The target is an archaeal acetate--CoA ligase (ADP-forming), or possibly one domain of it.

Target sequence: MLDKKDVSETLKTVREAERKILTEYESKNILSEMEIPVIETVLVNSKLEAVEVARRLKYPVVMKVSSPDITSRSEAEAIRVGLTSELEVRQAFEDIRINARSYRSEADVKGVVVQKYVPNALEVVIRITQDESFGPTVVFSIGGVWTDFLQDISYRLAPVSKSDAGEMIKEIEGYPVLLGSGEGNPVDVSALEDIIHKISQIPEEYEDILEVSLDPVFALEEGKGATVVDARIELK

Starting nanobody, numbered sequentially along the chain: QLQLVESGGGLVQAGGSLRLSCTASGSTNSMGWFRQGPGKEREFVAVIFSSGDLTYYVDSVKGRFTISRDNAKNTLYLQMNSLKSEDTAVYYCAALEGAYVGKLYWGKGTRVTVSS

Here is the predicted structure of the unmutated complex.
Amino acid sequence: MLDKKDVSETLKTVREAERKILTEYESKNILSEMEIPVIETVLVNSKLEAVEVARRLKYPVVMKVSSPDITSRSEAEAIRVGLTSELEVRQAFEDIRINARSYRSEADVKGVVVQKYVPNALEVVIRITQDESFGPTVVFSIGGVWTDFLQDISYRLAPVSKSDAGEMIKEIEGYPVLLGSGEGNPVDVSALEDIIHKISQIPEEYEDILEVSLDPVFALEEGKGATVVDARIELK
Amino acid sequence: QLQLVESGGGLVQAGGSLRLSCTASGSTNSMGWFRQGPGKEREFVAVIFSSGDLTYYVDSVKGRFTISRDNAKNTLYLQMNSLKSEDTAVYYCAALEGAYVGKLYWGKGTRVTVSS
């Protein structure tokens, strides 16, 4: 269960710790307060908590280290995907913590997050970045990890209206597939428009925030929404 | 750890056809093909997402190559028609096991030689 903290309180906590990068859990809390849909993510600090949360979320689940000092959880071997039993969850909790310490002995490990595994969804990426010439820019792309190879990307200066969000999505080469061309079901483009619109307001509302990366966002079937699966926020 | 094994490569005359297969040792999300020609860098060829409806192709193969998948068999295919000498390469299967990891797994490749 995500903490229901005020955005400013979370930013203050990170600043007081002299950090510039929020953990995934902290980032998801901020996004949830902005009414951006995030996958349910629960921070746990014991095997018993992990098992209880996994049962409530229903298998399969994903478990990941929560540490501001570990930016690549895959290199640290501090992520476990597709866990289907209490035994696997207990083992993953131990393995993740051991592997995090082995990767970086001085890392501030805040705990382990547990979240639902969602297969077979279309992956998109939505970012706020800083353009050296034009300032805050919203980036939309299809492909997730494939993005660099596909080059199917569109841009807008922040803030972005709901209408402009629709136009930037239509600009990508893959747009007809999002509407269900062939035999596929259309994805929930309106949900993507809402996320783009909401995230684009961040630079005006929160001057301390430098970058936001929603990577990936799962676009579900039309009428079923979209959900942020992983997120990263960086402060100035 | 996800293992990927390509097959179906060989020698074929220009204008001919060939079908490549790639079998994964477990469930995959998105899967794709890359190729590396003589003296060239590895280049993207095609990708198919888990739904099977979203595909992308590099421009040089559009209309000639078709990517498809059989999720029940954990198998990816590439149907290559109207082959050209430029298509000569080692073809590699790539797959994403978990979106959260952000890492592609790779096969060892299968060689395709197109003779004129």

All structures and binding effects described here come from computational prediction, and none has been measured.

What happens when L96G removes a leucine side chain from the binder? The predicted stability of the complex is about the same, so the starting design stays the current lead. The leucine rests against target V145, whereas glycine only grazes V145 and W146. Elsewhere, binder A99 gains a backbone hydrogen bond to target E123 and binder L104 meets target F149, while binder F49, S50 and D53 give up contacts. These gains and losses may roughly cancel.

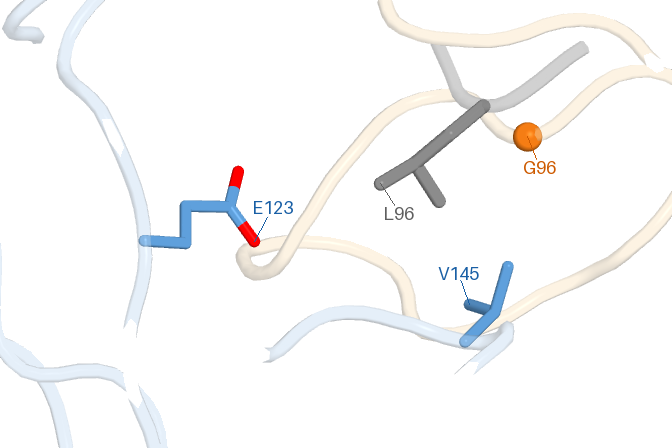
The L96G swap beside target E123 and V145, with the old side chain in gray, the new in orange and target residues in blue. Here and below, any dashes link polar atoms that lie close in one sampled model; the discussion ignores those that don't recur across predictions.

Does adding a polar side chain with G52N make a difference? The calculation has no real preference, and the swap is not kept. Binder G52 has no consistent partner, and asparagine reaches target V177. However, binder D53 loses its hydrogen bond to the backbone of target G184 and binder Y56 parts from target I142, which may offset the new contact.

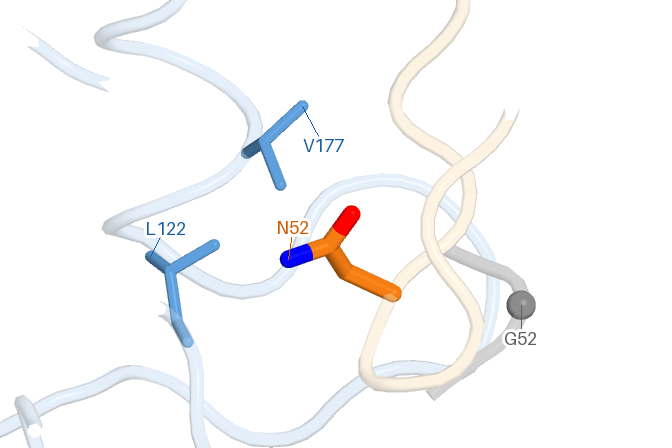
The G52N swap with target L122 and V177.

What about L54G, which strips away a nearby leucine? This swap is predicted to stabilize the complex, and the design becomes the current lead. The leucine lies against target I142 and V177, while glycine only brushes V177 and S181. Giving up hydrophobic contact usually costs something, and the hydrogen bond from binder N29 to target E123 goes too. But binder F49 now reaches target V177, and binder Y56 forms a hydrogen bond to target E173. A small, flexible residue may let its neighbors settle more comfortably against the target.

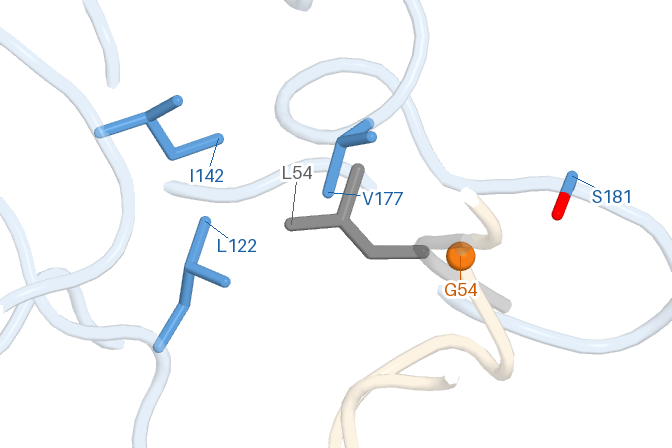
The L54G swap among target L122, I142, V177 and S181.

With G54 in place, how does the larger ring of Y100W fare? It is strongly disfavored by the calculation. Binder Y100 sits among target V62, V81, Q115, Y117, F218 and V229, and hydrogen bonds to the backbone of target K116 and V118. Tyrosine suits such a site, offering a ring to the nonpolar walls and a hydroxyl to polar groups. The tryptophan design cannot be placed reliably on the target, so crowding is a plausible explanation but remains a guess.

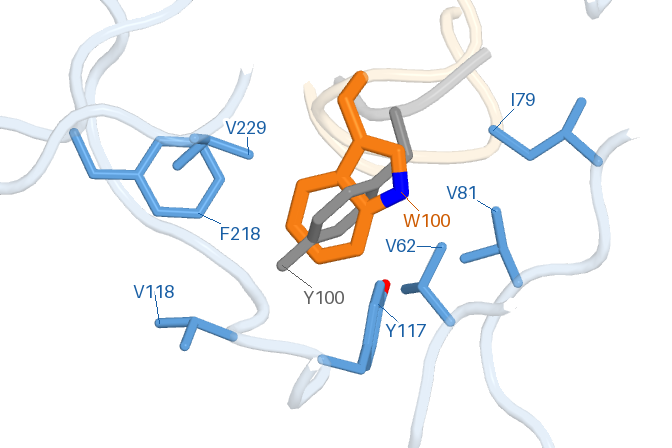
The Y100W swap with target V62, I79, V81, Y117, V118, F218 and V229.

Can a branched hydrophobic side chain, as in Y100I, serve at the same position? The swap is predicted to destabilize the complex, and tyrosine stays. Isoleucine still touches target V62, Y117, F218 and V229, but it misses V81 and Q115 and makes no hydrogen bond to the target backbone. Hydrophobic character alone appears to be insufficient here.

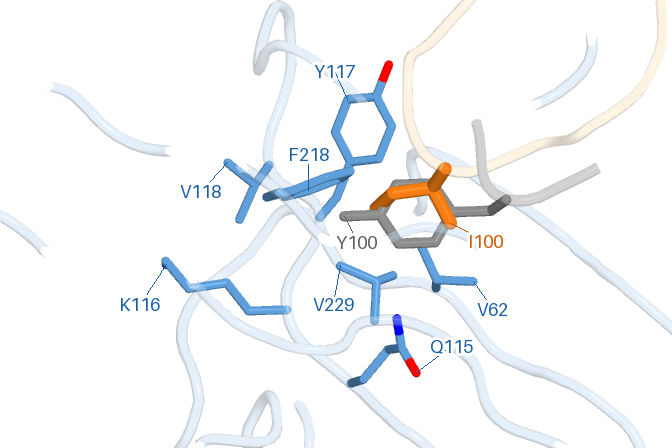
The Y100I swap with target V62, Q115, K116, Y117, V118, F218 and V229.

Next door, what does A99R do? The calculation disfavors it by a wide margin. Binder A99 tucks against target E123 and F218, so one might expect arginine to pair with the glutamate. Instead it lies along target P119 and N120 with no salt bridge, and binder F49 loses touch with target L122. The long side chain probably cannot fit where the methyl group sits, and a nearby opposite charge is of little use without the geometry to pair with it.

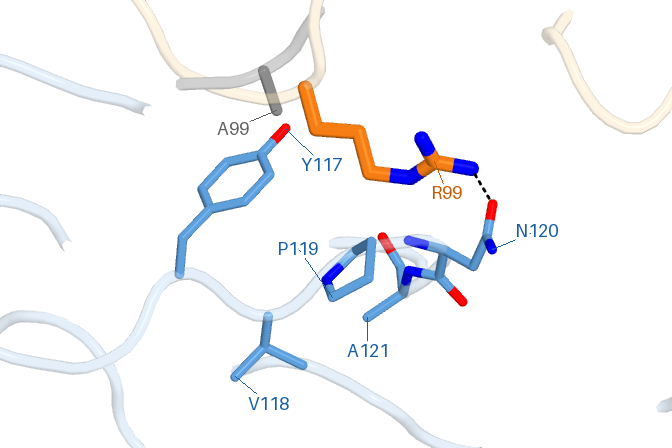
The A99R swap near target Y117, V118, P119, N120 and A121, with the old binder laid onto the new pose.

Is a flexible chain a substitute for an aromatic ring in F49M? This design is disfavored by the calculation. Binder F49 spans target L122, G143, W146 and V177, whereas methionine makes only glancing contact with G143 and L150. Binder Y56 also comes away from target E173. Both side chains are hydrophobic, so the difference likely lies in how well a broad, rigid ring covers this patch.

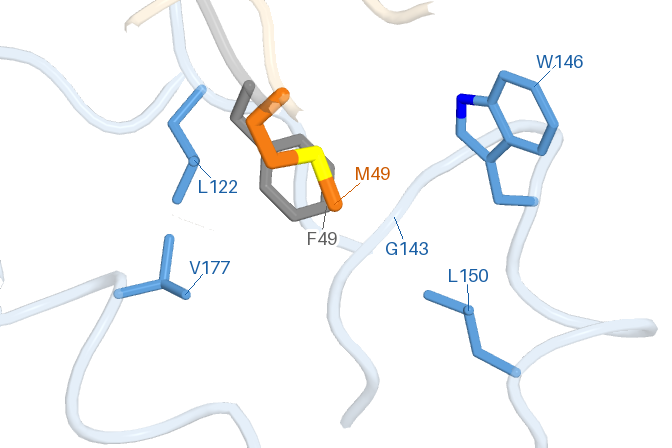
The F49M swap with target L122, G143, W146, L150 and V177.

How does Y56K do, placing a positive charge near the target's acidic D152 and E173? It is predicted to destabilize the complex greatly. Binder Y56 lies across target L150, D152, E173 and G174 and hydrogen bonds to both acids. Lysine keeps the L150 contact and forms a salt bridge with E173, but lets go of D152 and G174. Charged groups pay a price for shedding water, and the salt bridge seems a poor return for the lost ring and hydroxyl.

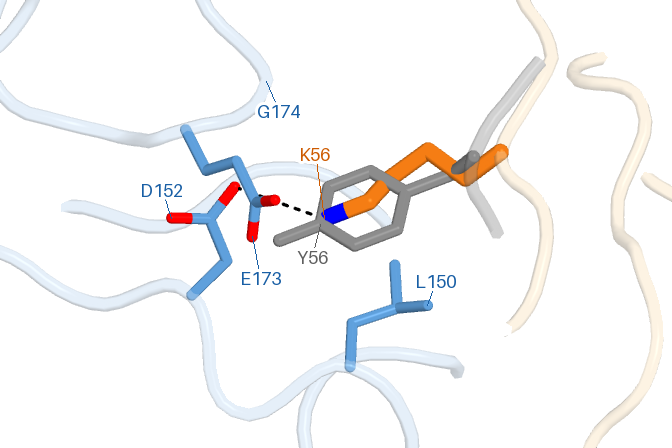
The Y56K swap with target L150, D152, E173 and G174.

Back at binder position 100, what follows from the compact side chain of Y100V? The predicted effect is destabilizing, so the current lead is unchanged. Of the target residues surrounding the tyrosine, valine retains only V229, and the hydrogen bonds to the backbone disappear. Like isoleucine, it seems to lack both the reach and the polar tip that this site accommodates.

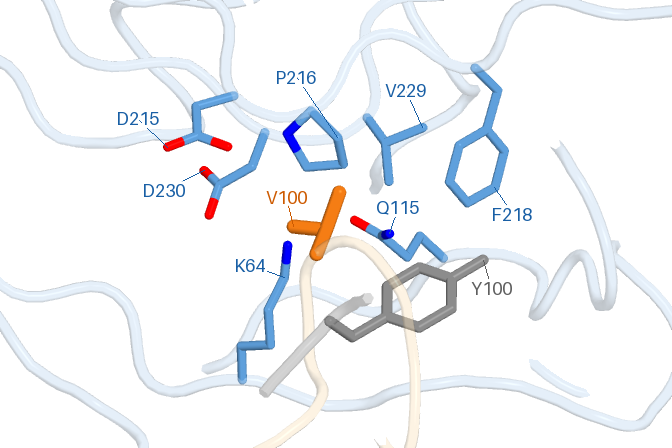
The Y100V swap with target K64, Q115, D215, P216, F218, V229 and D230.

Does a small hydroxyl side chain matter in G52S? Predicted stability hardly moves, and glycine is retained. In the current lead, binder G52 already makes a backbone-to-backbone hydrogen bond with target S181. Serine preserves it and also bonds to the backbone of target V177. An added hydrogen bond need not be a net gain, since it may simply replace one made with water.

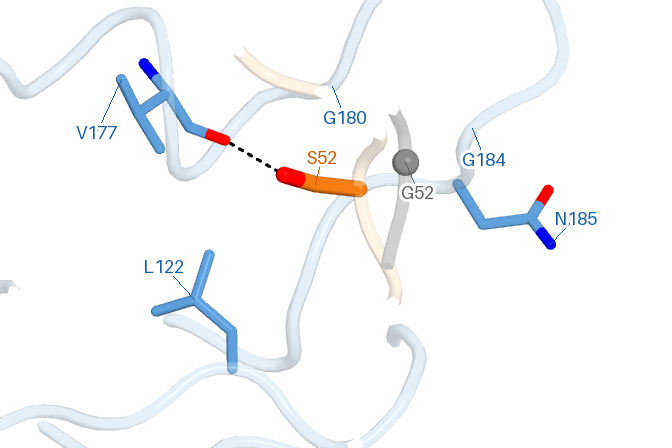
The G52S swap with target L122, V177, G180, G184 and N185.

What if G32L puts a hydrophobic side chain close to target W146? The swap is heavily disfavored by the calculation. Binder G32 only skims that tryptophan, which could suggest a gap to fill. The leucine design yields no trustworthy bound arrangement, so contacts cannot explain the result. Perhaps the absence of a side chain is what leaves room for W146, or leucine disturbs the nanobody's own packing.

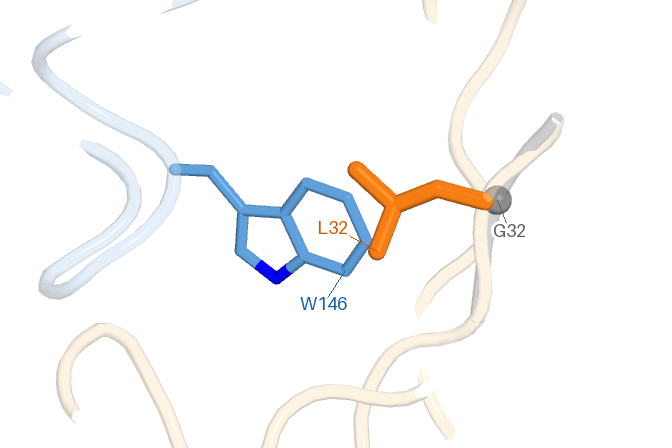
The G32L swap beside target W146, with the variant laid onto the earlier design's pose.

Does lysine, in A99K, behave differently from arginine? It too is predicted to destabilize the complex severely. This time the binder's placement is too uncertain to say what replaces alanine's contacts with target E123 and F218. Together the two swaps argue against long, positive side chains here, though they do not separate the effect of size from that of charge.

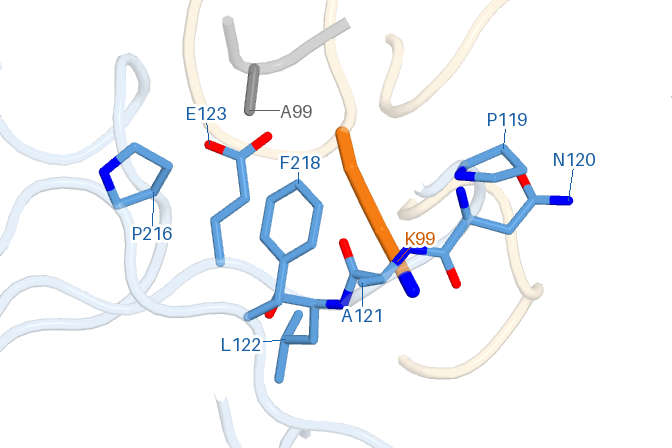
The A99K swap near target P119 through E123, P216 and F218, with the variant laid onto the earlier design's pose.

What does G52N do now that binder position 54 is glycine? Here it is favored by the calculation, and G52N/L54G becomes the current lead. Asparagine keeps the backbone hydrogen bond with target S181, bonds to the backbone of V177, and nestles against G180 and G184. Binder S51 also meets target N120, although binder Y56 loses its hydrogen bond to target E173.

Serine bonds to V177 as well without a predicted benefit, so asparagine's added fit against the glycine-rich target loop may be what counts. The same swap makes no real difference while L54 is present, which shows how a residue's value can depend on its neighbors.

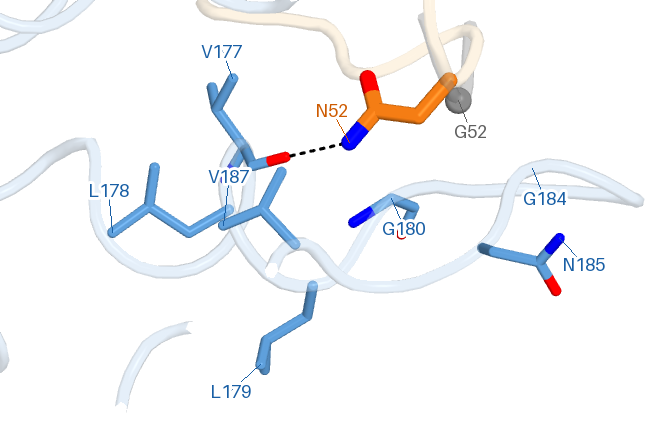
The G52N swap with target V177, L178, L179, G180, G184, N185 and V187.

How does trading a hydroxyl for nonpolar bulk play out in S30V? The calculation disfavors the trade. Binder S30 both touches target W146 and hydrogen bonds to it, while valine makes only faint contact with V145. Binder L104 also loses W146, and binder Y56 loses its hydrogen bond to target D152. The serine may help hold the tryptophan in a position that suits the wider interface.

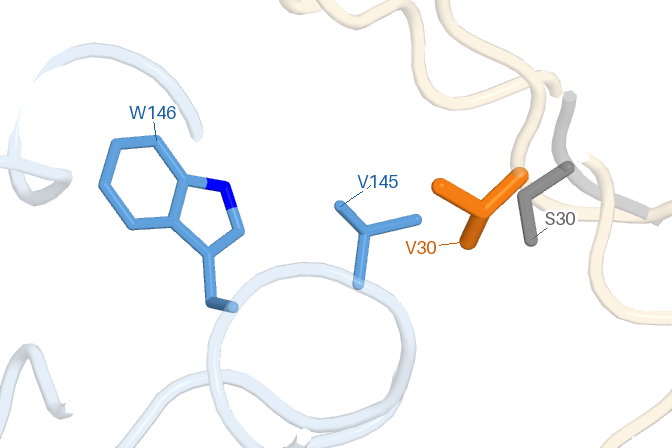
The S30V swap with target V145 and W146.

What comes of giving another binder glycine a side chain, with G98N? The swap is predicted to stabilize the complex, making G52N/L54G/G98N the current lead. Glycine has no lasting contact here, whereas asparagine leans on target V81, which also borders binder Y100. A hydrogen bond from binder S50 to target N120 is lost. Extending the contact surface around the tyrosine plausibly outweighs that loss, and replacing glycine may also stiffen the binder loop.

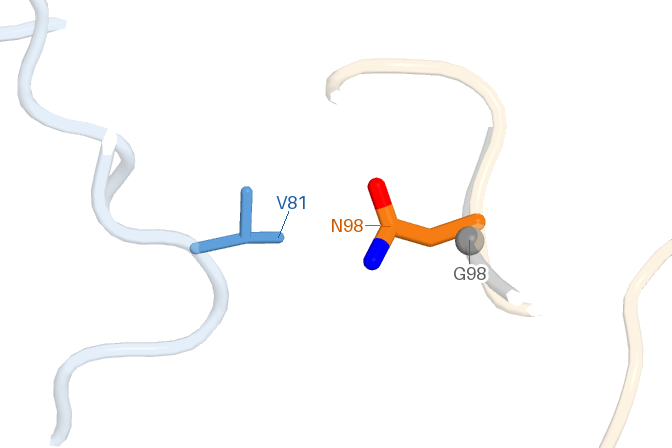
The G98N swap beside target V81.

Does removing a hydroxyl with S51A change anything? The design comes out about level in the calculation, so serine stays. Binder S51 touches target A121 and hydrogen bonds to the backbone of L122, while alanine simply rests against both. Binder S50 regains its bond to target N120 as binder N29 loses its bond to target E123. This region appears able to exchange one modest interaction for another.

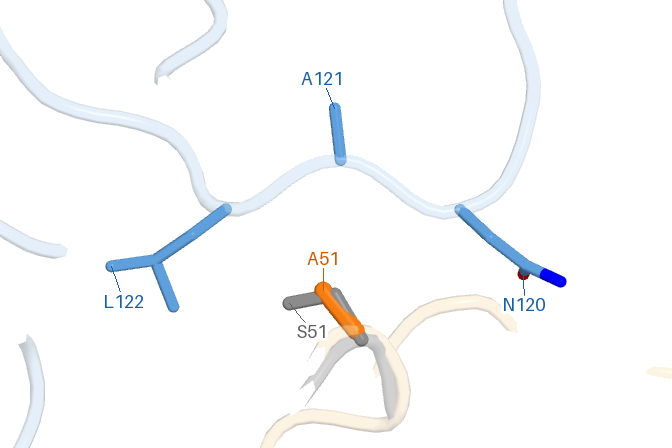
The S51A swap with target N120, A121 and L122.

Can a polar amide stand in for tyrosine in Y100N? The swap is predicted to destabilize the complex and is not kept. Asparagine preserves the hydrogen bond to the backbone of target V118 and still touches V62, Y117 and F218, but loses V81 and V229. A new hydrogen bond from binder N98 to target Y117 does not make up the difference. Taken with the other swaps here, this suggests that the site rewards tyrosine's particular combination of size, ring and polar tip.

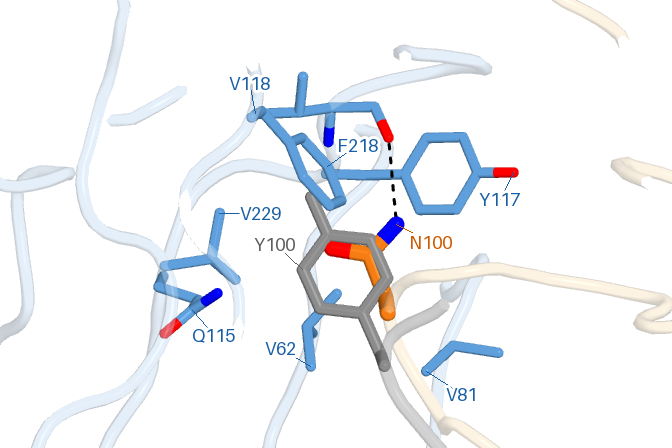
The Y100N swap with target V62, V81, Q115, Y117, V118, F218 and V229.

The best design overall is G52N/L54G/G98N, which the calculation favors strongly over the start and models with a confident interface.

Its sequence is: QLQLVESGGGLVQAGGSLRLSCTASGSTNSMGWFRQGPGKEREFVAVIFSSNDGTYYVDSVKGRFTISRDNAKNTLYLQMNSLKSEDTAVYYCAALENAYVGKLYWGKGTRVTVSS

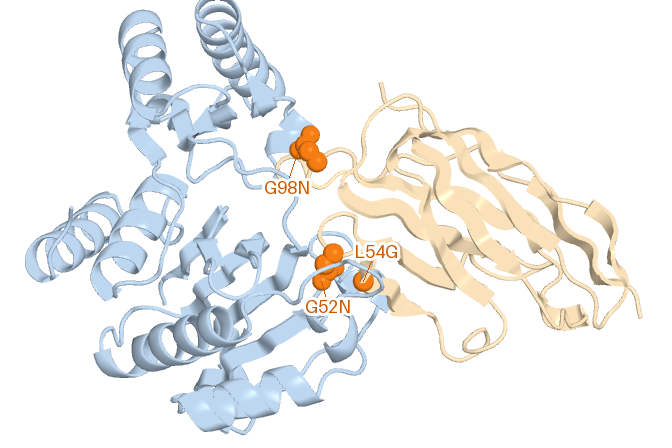
The whole final complex, with the target in pale blue, the binder in pale orange and the side chains that differ from the start as orange spheres.

Against this target, the predictions favor a binder built around aromatic side chains at positions 100, 49 and 56. Binder Y100 fills the site lined by target V62, V81, Y117, F218 and V229 and bonds to the backbone of V118. Binder F49 covers target L122, G143, W146 and V177, while binder Y56 combines contact around target L150 with a hydrogen bond to D152. Binder F34, F44, V47 and L104 add hydrophobic contact around target W146, F149 and L150, though no swap tests them.

Around these, the predictions favor small binder residues: alanine at 99, glycine at 32 and 54, and a hydrogen-bonding serine at 30. Asparagine is preferred at 98, next to target V81, and at 52, against the target's glycine-rich loop, when 54 is glycine. Binder positions 51 and 96 look more tolerant, each on the evidence of a single swap. The calculation argues against long, positive side chains at 56 or 99 despite the nearby target acids, against nonpolar bulk at 30 or 32, against methionine at 49, and against every replacement tried for Y100, larger or smaller.